# An antibody Fv at the surface of HPr

The starting design was an antibody Fv modelled against HPr, the phosphocarrier protein of the phosphotransferase system, from Eubacteriales. Residues are numbered sequentially along each chain, not by an antibody scheme, and those without a VH or VL label belong to HPr.

Target sequence: MERKVTIVNASGLHARPAGMFVKKASEFKSSVEIEFNGKKINAKSIMGVMSLGLAKGNEIKIIANGEDAQSALDALVALVESGFGE

Starting design: VH: QVQLVESGPGRVKPSQTLSLTCTVSGDSISSSIYQDNWIRQPAGKELEWIGRILNSGSTTYNPSLKSRVTISVDRSKNEFSLTLNSVTAADTAVYFCGRYEVGTPQEYWGQGTLVTVSS VL: AIQMTQSPSTLSASVGDRVTITCRASQDLLLALAWYQQKPGKAPKLLIYDEDKLQSGVPTRFSGSGSGTEFTLTISSLQPDDFASYYCQQFGAVLTFGRGTKVEIK

Structure prediction before any mutation:
């Protein structure tokens, strides 16, 4: 199960936004990955997410597998689209 | 096996520029997602992070060094480099280069190189 | 800037002991906490990342715990190879090491 979403906040997925994303992803039992430029990383790892260097305007694919995958995607897409309070 | 090796002069005069290169070699590199870091350690003192460069080219530097430091990459040579301007005796340290490879995940470090700032 | 306070600065222990090292941050790290081991003359070695995740190839006697602003590295049964210095590191916007803890033979 997967969803595409575009990063809208000025700082992108660095520091606090990255931590917020990973903490939200970790609330779900499903596995969660981010795909960007043909590469997948574990979305439940802050070190991994920060290594992507995601910036405003980057389009990513969020991939979830498990019983709560739809709920995970809904929450994470909403979080990204909200701009992490920025 | 992935290996990192620091290279550069072992001695630099005060007010000059310290330049180091980290050469990355090995049998295979399965991921193109890396964090490349420089750290240093003065004799008998704590580790100090200098800066990092990501695959995207994004750099981040220690605020205490930011005015003097540049980290760059030469992808054709599989190298990343450190430039530190206007050195003083306080910059004497062992310098380490490191790479964190996300996909595997694996961490690799050079053996370190001593740089002495003296006349 | 995030301040990292690591304690104790030196710890004496015997083989087989349970060792606990504490790191406190001046603000919530949001999972961005790592632990490193360093032996004299060698590069640091990553042990724990993301607060409590064990790096590949690191013995299971090492574990990380804590959250927010207070973190602990535990060595469940100290081995001869574990006498070294240990550093916590926050890796948010910038990276900051703690001052280190030297684990010495008693």
């Amino acid at each position: 199960m997967e969803r595409k979403v575009t990063i809208v906040n000025a700082s992108g997925l660095h520091a606090r936004p990255a931590g917020m994303f990973v903490k939200k992803a970790s609330e779900f039992k499903s596995s969660v990955e981010i795909e960007f430029n043909g590469k997948k990383i574990n979305a439940k790892s802050i070190m991994g997410v920060m290594s992507l260097g995601l910036a405003k305007g980057n389009e990513i694919k969020i991939i979830a597998n498990g019983e709560d995958a739809q709920s995970a995607l809904d929450a994470l897409v909403a979080l990204v689209e909200s701009g992490f309070g920025e | 096996q992935v290996q990192l090796v620091e290279s550069g002069p072992g001695r630099v005069k005060p007010s000059q520029t310290l330049s180091l290169t980290c050469t990355v070699s090995g049998d295979s590199i399965s991921s193109s997602i890396y964090q490349d870091n420089w750290i240093r350690q003065p004799a008998g003192k704590e580790l100090e992070w200098i800066g990092r460069i990501l695959n995207s080219g994004s750099t981040t530097y220690n605020p205490s060094l930011k005015s003097r430091v540049t980290i760059s990459v030469d992808r054709s040579k599989n190298e990343f480099s450190l430039t530190l301007n206007s050195v003083t005796a306080a910059d004497t340290a062992v310098y380490f280069c490191g790479r964190y490879e996300v996909g595997t995940p694996q961490e690799y470090w050079g053996q370190g190189t001593l740089v002495t700032v003296s006349s | 800037a995030i301040q990292m306070t690591q304690s104790p600065s030196t710890l004496s222990a015997s083989v087989g002991d349970r060792v606990t090292i504490t790191c406190r941050a001046s603000q919530d790290l949001l999972l961005a906490l790592a632990w490193y081991q360093q032996k004299p003359g060698k590069a640091p070695k990553l042990l724990i990342y993301d607060e409590d995740k064990l790096q590949s190839g690191v013995p299971t006697r090492f574990s990380g715990s804590g959250s927010g602003t207070e973190f602990t590295l535990t060595i469940s049964s100290l081995q001869p190879d574990d006498f070294a210095s240990y550093y916590c590191q926050q890796f948010g916007a910038v990276l900051t090491f703690g001052r280190g803890t030297k684990v010495e033979i008693k």

The Fv sat over the HPr helix bearing I46, M47 and S51. VH Y100, VL Y49 and VL F91 surrounded M47, while VL D50 and VL K53 formed hydrogen bonds near the beginning of the helix. VH I33, VH Q35 and VH L54 gathered around S51, and the first VL loop reached a second helix at R16, V22 and K23. All structures, and all judgements of whether a mutation strengthened, weakened or preserved binding, came from computation rather than experiment.

## The VL loops and the two helices

The first candidate changed L to I at VL position 30, where leucine rested against R16 and K23. This was predicted to impair binding. Isoleucine made no stable contact, VL L31 moved from V22 and K23 to A15, and VL K53 lost its bond to K44. Branching close to the backbone may have displaced the loop.

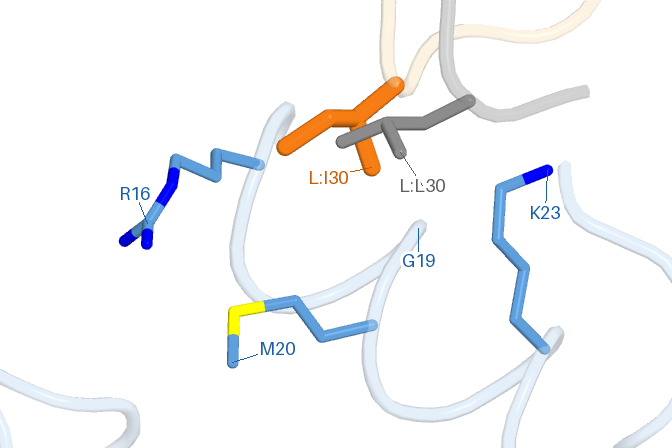
L to I at VL position 30 near R16, G19, M20 and K23, with the old side chain gray, the new one orange and HPr residues blue. Throughout, dashed lines are the polar contacts of just the one model drawn; the description keeps to bonds found in a majority of the models.

Next came F to Y at VL position 91, whose ring lay against I46 and M47. Predicted binding was essentially unchanged, and the starting design remained the current lead. Tyrosine kept the same partners, so its hydroxyl apparently added little.

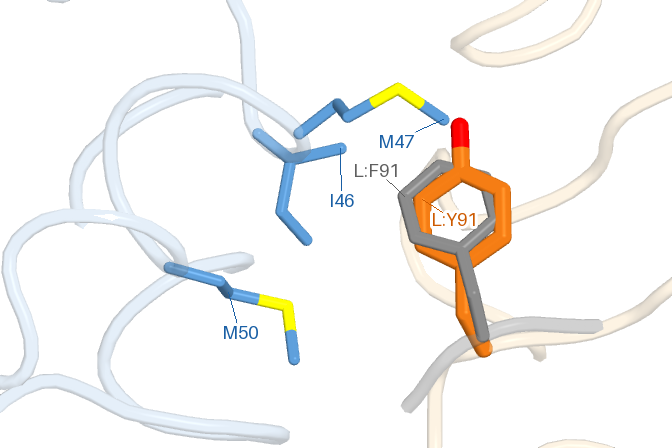
F to Y at VL position 91, beside I46, M47 and M50.

## The flanks of the central helix

One candidate paired R to K at VH position 52 with L to V at VL position 31. The arginine had grazed M50, and the leucine had contacted V22 and K23. Together the mutations were predicted to impair binding severely. No reliable bound arrangement emerged, so contacts could not explain the loss, and neither mutation could be singled out.

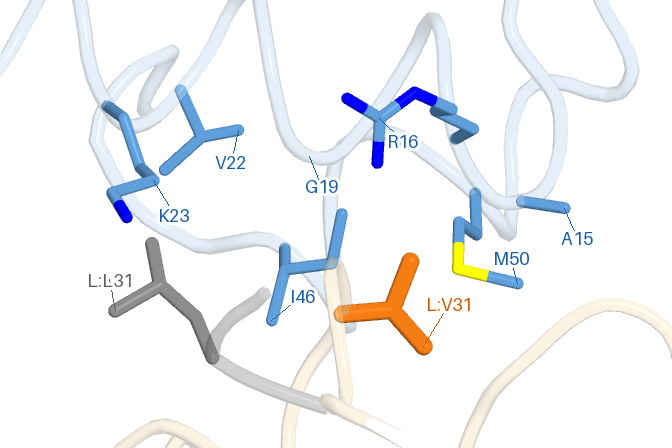
L to V at VL position 31, superimposed on the earlier design's pose, near HPr residues including V22 and K23.

Another combined V to H at VH position 102, which touched I41 and G48, with L to M at VL position 31, over V22 and K23. This pair, too, was predicted to impair binding greatly. Histidine added contact with M47 and a hydrogen bond to S51, but VH Q35 no longer packed against S51, and methionine retained only V22. Crowding by histidine or the loss at K23 could have been responsible.

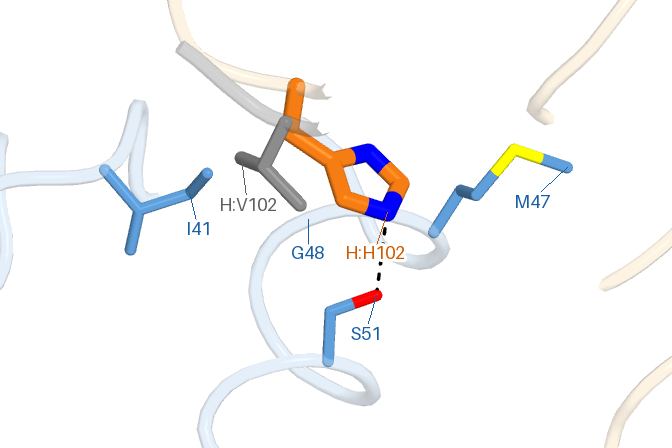
V to H at VH position 102, with I41, M47, G48 and S51.

S to R at VH position 56, on the fringe of G53, was tested with Y to H at VL position 49, a framework residue against M47. Binding was predicted to stay about the same, and neither was retained. Arginine reached F36 and hydrogen-bonded to the backbone of L52 and G53, while histidine stayed on M47. These gains may have been offset by lost bonds from VL D50 to S45 and from VL K53 to K44.

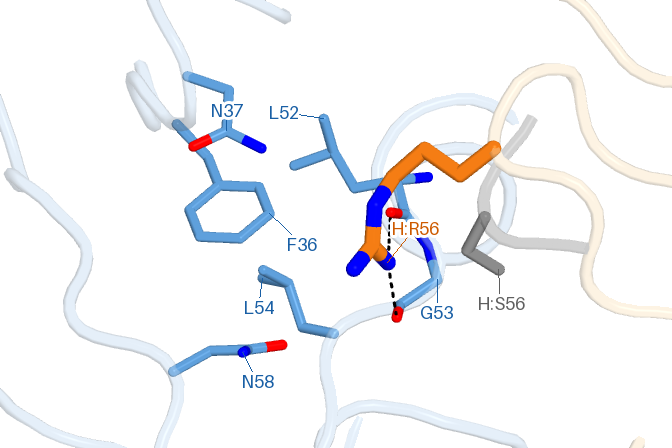
S to R at VH position 56, near HPr residues including F36, L52 and G53.

The following candidate carried I to V at VH position 33 and L to S at VL position 30. The isoleucine had contacted K39, S51 and L52, and the leucine R16 and K23. The pair was predicted to improve binding, and this candidate became the current lead. Valine kept the earlier partners and added I41, whereas serine only skimmed HPr. A closer fit of valine and a small polar residue near the charged rim were both plausible reasons, but their effects were not separated.

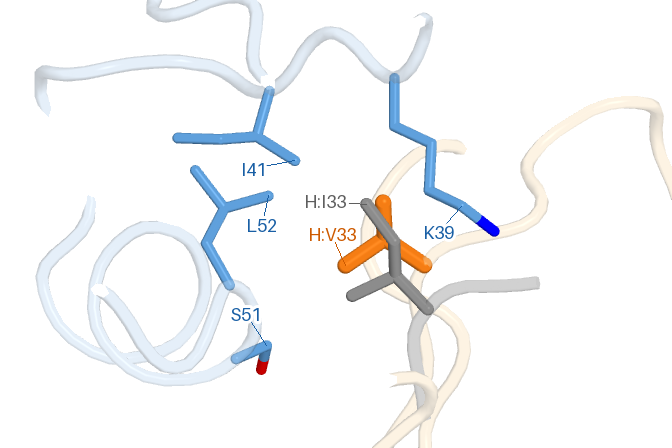
I to V at VH position 33, among K39, I41, S51 and L52.

## Around K44 to M47

At VL position 50, D was changed to A. The aspartate had lain against S45 and I46, hydrogen-bonding to S45 and to the backbone of I46 and M47. Its removal was predicted to impair binding sharply. Alanine scarcely reached I46, and VL Y49 and VL K53 lost their holds on M47 and K44. A carboxylate suits the exposed backbone amides at the start of a helix, and it probably anchored this whole region.

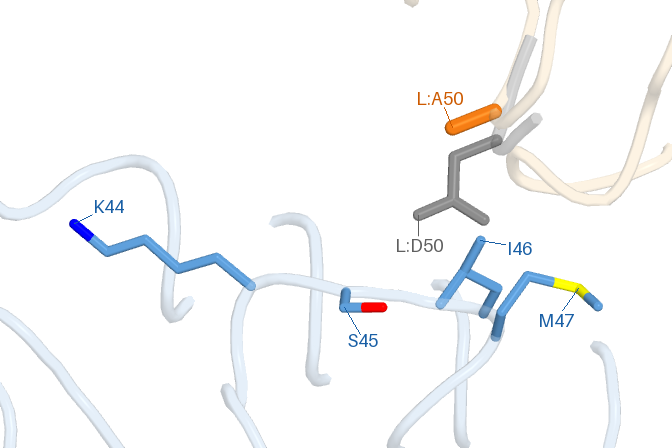
D to A at VL position 50, facing K44, S45, I46 and M47.

S to H at VH position 32, whose backbone bonded to K39, was then combined with F to Y at VL position 91, against I46 and M47. The combination was predicted to impair binding substantially. Histidine only brushed K39, and tyrosine kept M47 but lost I46. Since tyrosine alone had been tolerated in the starting design, the cause may have been histidine, the pairing or the altered background.

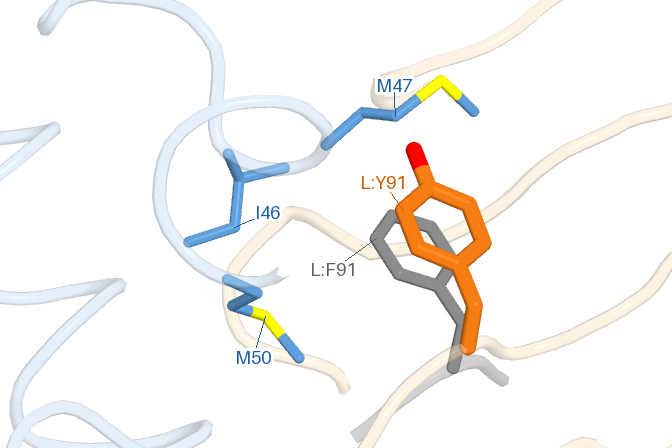
F to Y at VL position 91 in the paired candidate, with I46, M47 and M50.

A further candidate changed D to T at VL position 50, replacing the partner of S45, I46 and M47. Threonine was predicted to impair binding. It packed against I46 but reproduced none of the hydrogen bonds, and VL Y49 and VL K53 again disengaged. A short, neutral hydroxyl side chain seemed unable to stand in for the carboxylate.

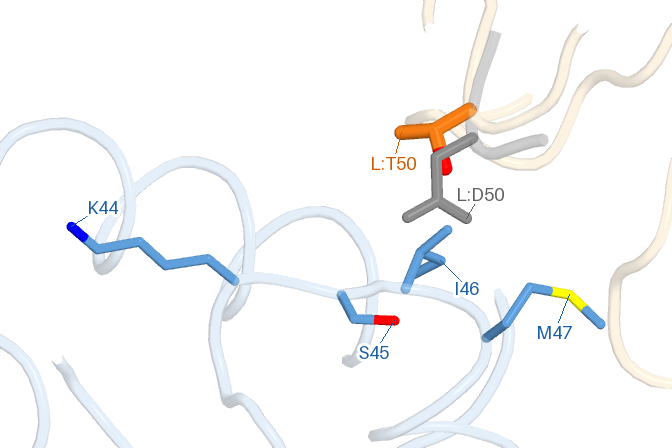
D to T at VL position 50, beside the stretch from K44 to M47.

Nearby, K to D at VL position 53 replaced a lysine bonded to the backbone of K44. The charge reversal was predicted to impair binding, so the current lead again stood. Aspartate found no lasting contact, probably because it is shorter and cannot donate a hydrogen bond to a backbone carbonyl.

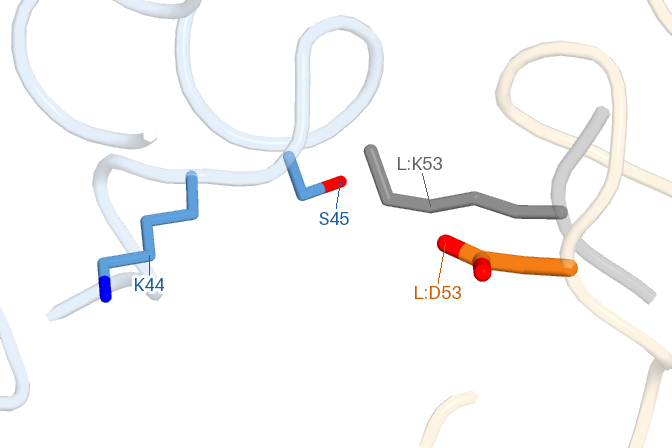
K to D at VL position 53, with K44 and S45.

## The third loops of VH and VL

V to A at VH position 102 shortened a side chain that met I41 and G48. It was predicted to improve binding and was carried forward. Alanine made only glancing contact with I41, G48 and S51, so new contacts did not explain the gain. Less bulk may have let the loop settle more easily, consistent with the earlier histidine pair.

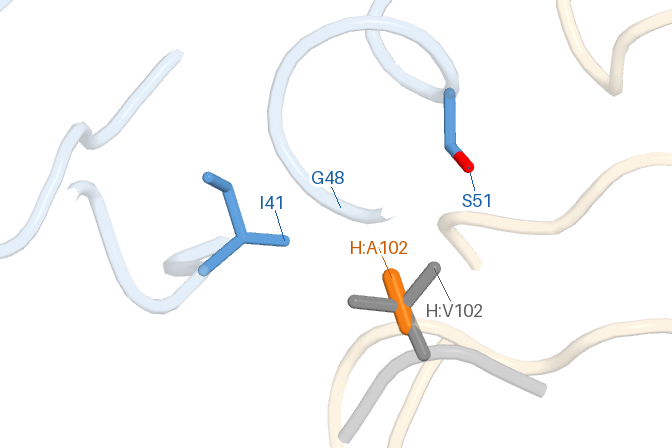
V to A at VH position 102, opposite I41, G48 and S51.

The adjacent mutation, G to T at VH position 103, altered a residue with no persistent HPr contact. It left predicted binding much as before and was not kept. Threonine lightly touched K40 and I41, apparently too little to matter.

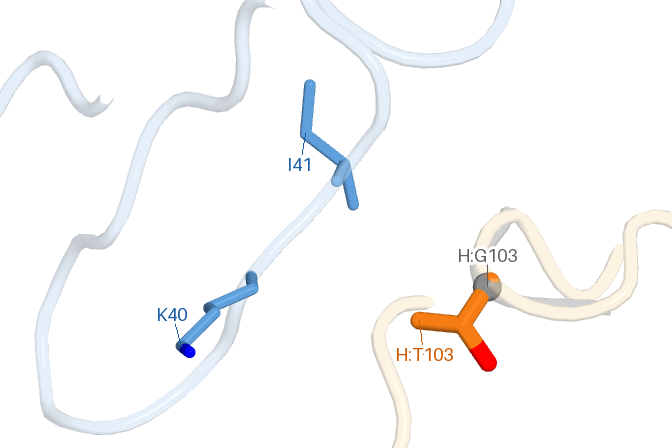
G to T at VH position 103, near K40 and I41.

G to F at VL position 92 put a ring where glycine had only grazed A15 and M50. This was predicted to improve binding, and the mutation joined the current lead. Phenylalanine lay against A15 and R16, although VL L31 lost contact with I46. The ring plausibly covered nonpolar surface that glycine had left open.

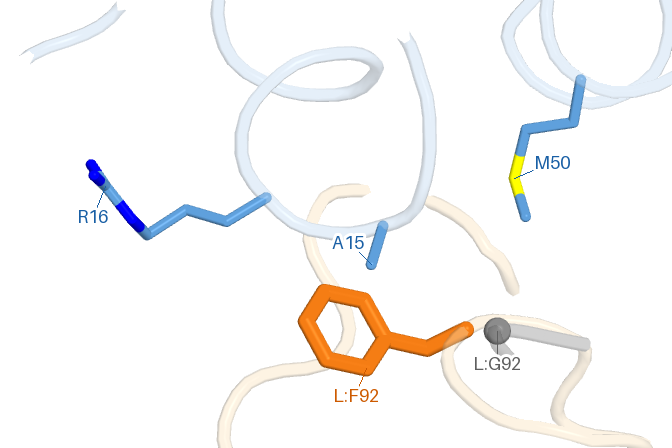
G to F at VL position 92, with A15, R16 and M50.

## The first VH loop

S to H at VH position 32 was then tested alone, in a lead where serine merely brushed K39. No appreciable change in binding was predicted, and serine stayed. Histidine was equally peripheral, suggesting that the earlier paired loss depended on the combination or its background.

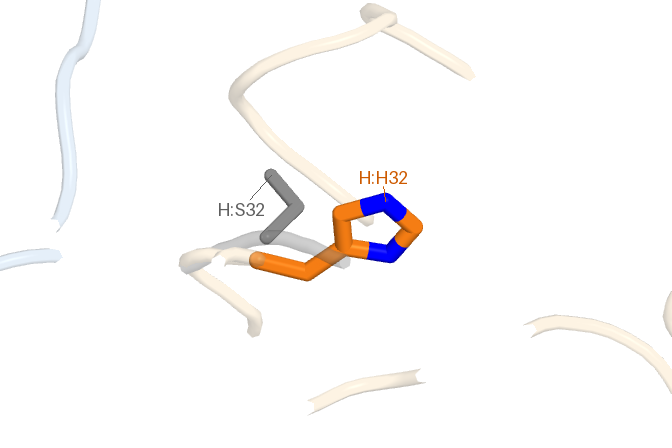
S to H at VH position 32, with no HPr residue close enough to be drawn.

Y to L at VH position 34 replaced a ring in marginal contact with S51. Predicted binding held steady, and the mutation was not adopted. Leucine touched S51 just as faintly, so this side chain probably contributed little to the interface.

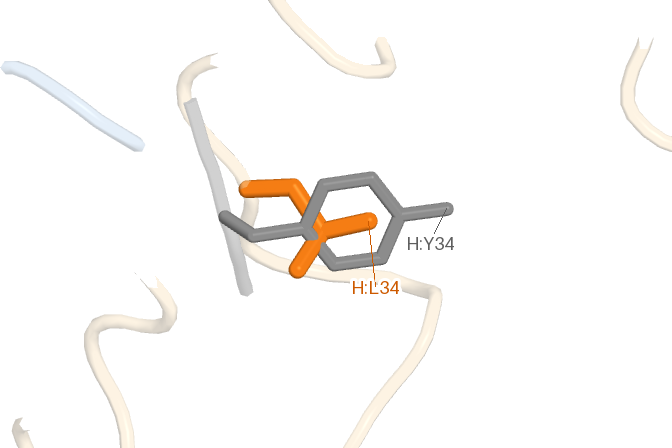
Y to L at VH position 34, with no HPr residue within drawing distance.

## The interface as a whole

The best design carried I to V at VH position 33, V to A at VH position 102, L to S at VL position 30 and G to F at VL position 92. Together these were predicted to improve binding greatly over the start, and the interface was modelled with confidence.

Final design: VH: QVQLVESGPGRVKPSQTLSLTCTVSGDSISSSVYQDNWIRQPAGKELEWIGRILNSGSTTYNPSLKSRVTISVDRSKNEFSLTLNSVTAADTAVYFCGRYEAGTPQEYWGQGTLVTVSS VL: AIQMTQSPSTLSASVGDRVTITCRASQDLSLALAWYQQKPGKAPKLLIYDEDKLQSGVPTRFSGSGSGTEFTLTISSLQPDDFASYYCQQFFAVLTFGRGTKVEIK

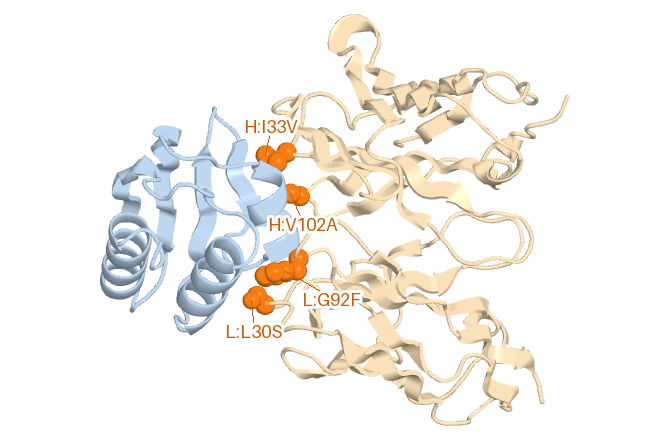
The final complex, with HPr pale blue, the Fv pale orange and side chains that differ from the start as orange spheres.

The predictions favored aspartate at VL position 50 to cap the helix beginning near S45, supported by lysine at VL position 53. Aromatic rings at VH position 100 and VL positions 49 and 91 enclosed M47, while VH Q35 bonded to S51 and VL L31 covered V22 and K23. Around this core, they favored a small side chain at VH position 102, phenylalanine at VL position 92 and, as a pair, valine at VH position 33 with serine at VL position 30.

They argued against removing the VL 50 carboxylate, reversing the VL 53 charge or placing isoleucine at VL 30. Replacing VL L31 or enlarging VH position 102 also looked risky, although that evidence came only from paired mutations.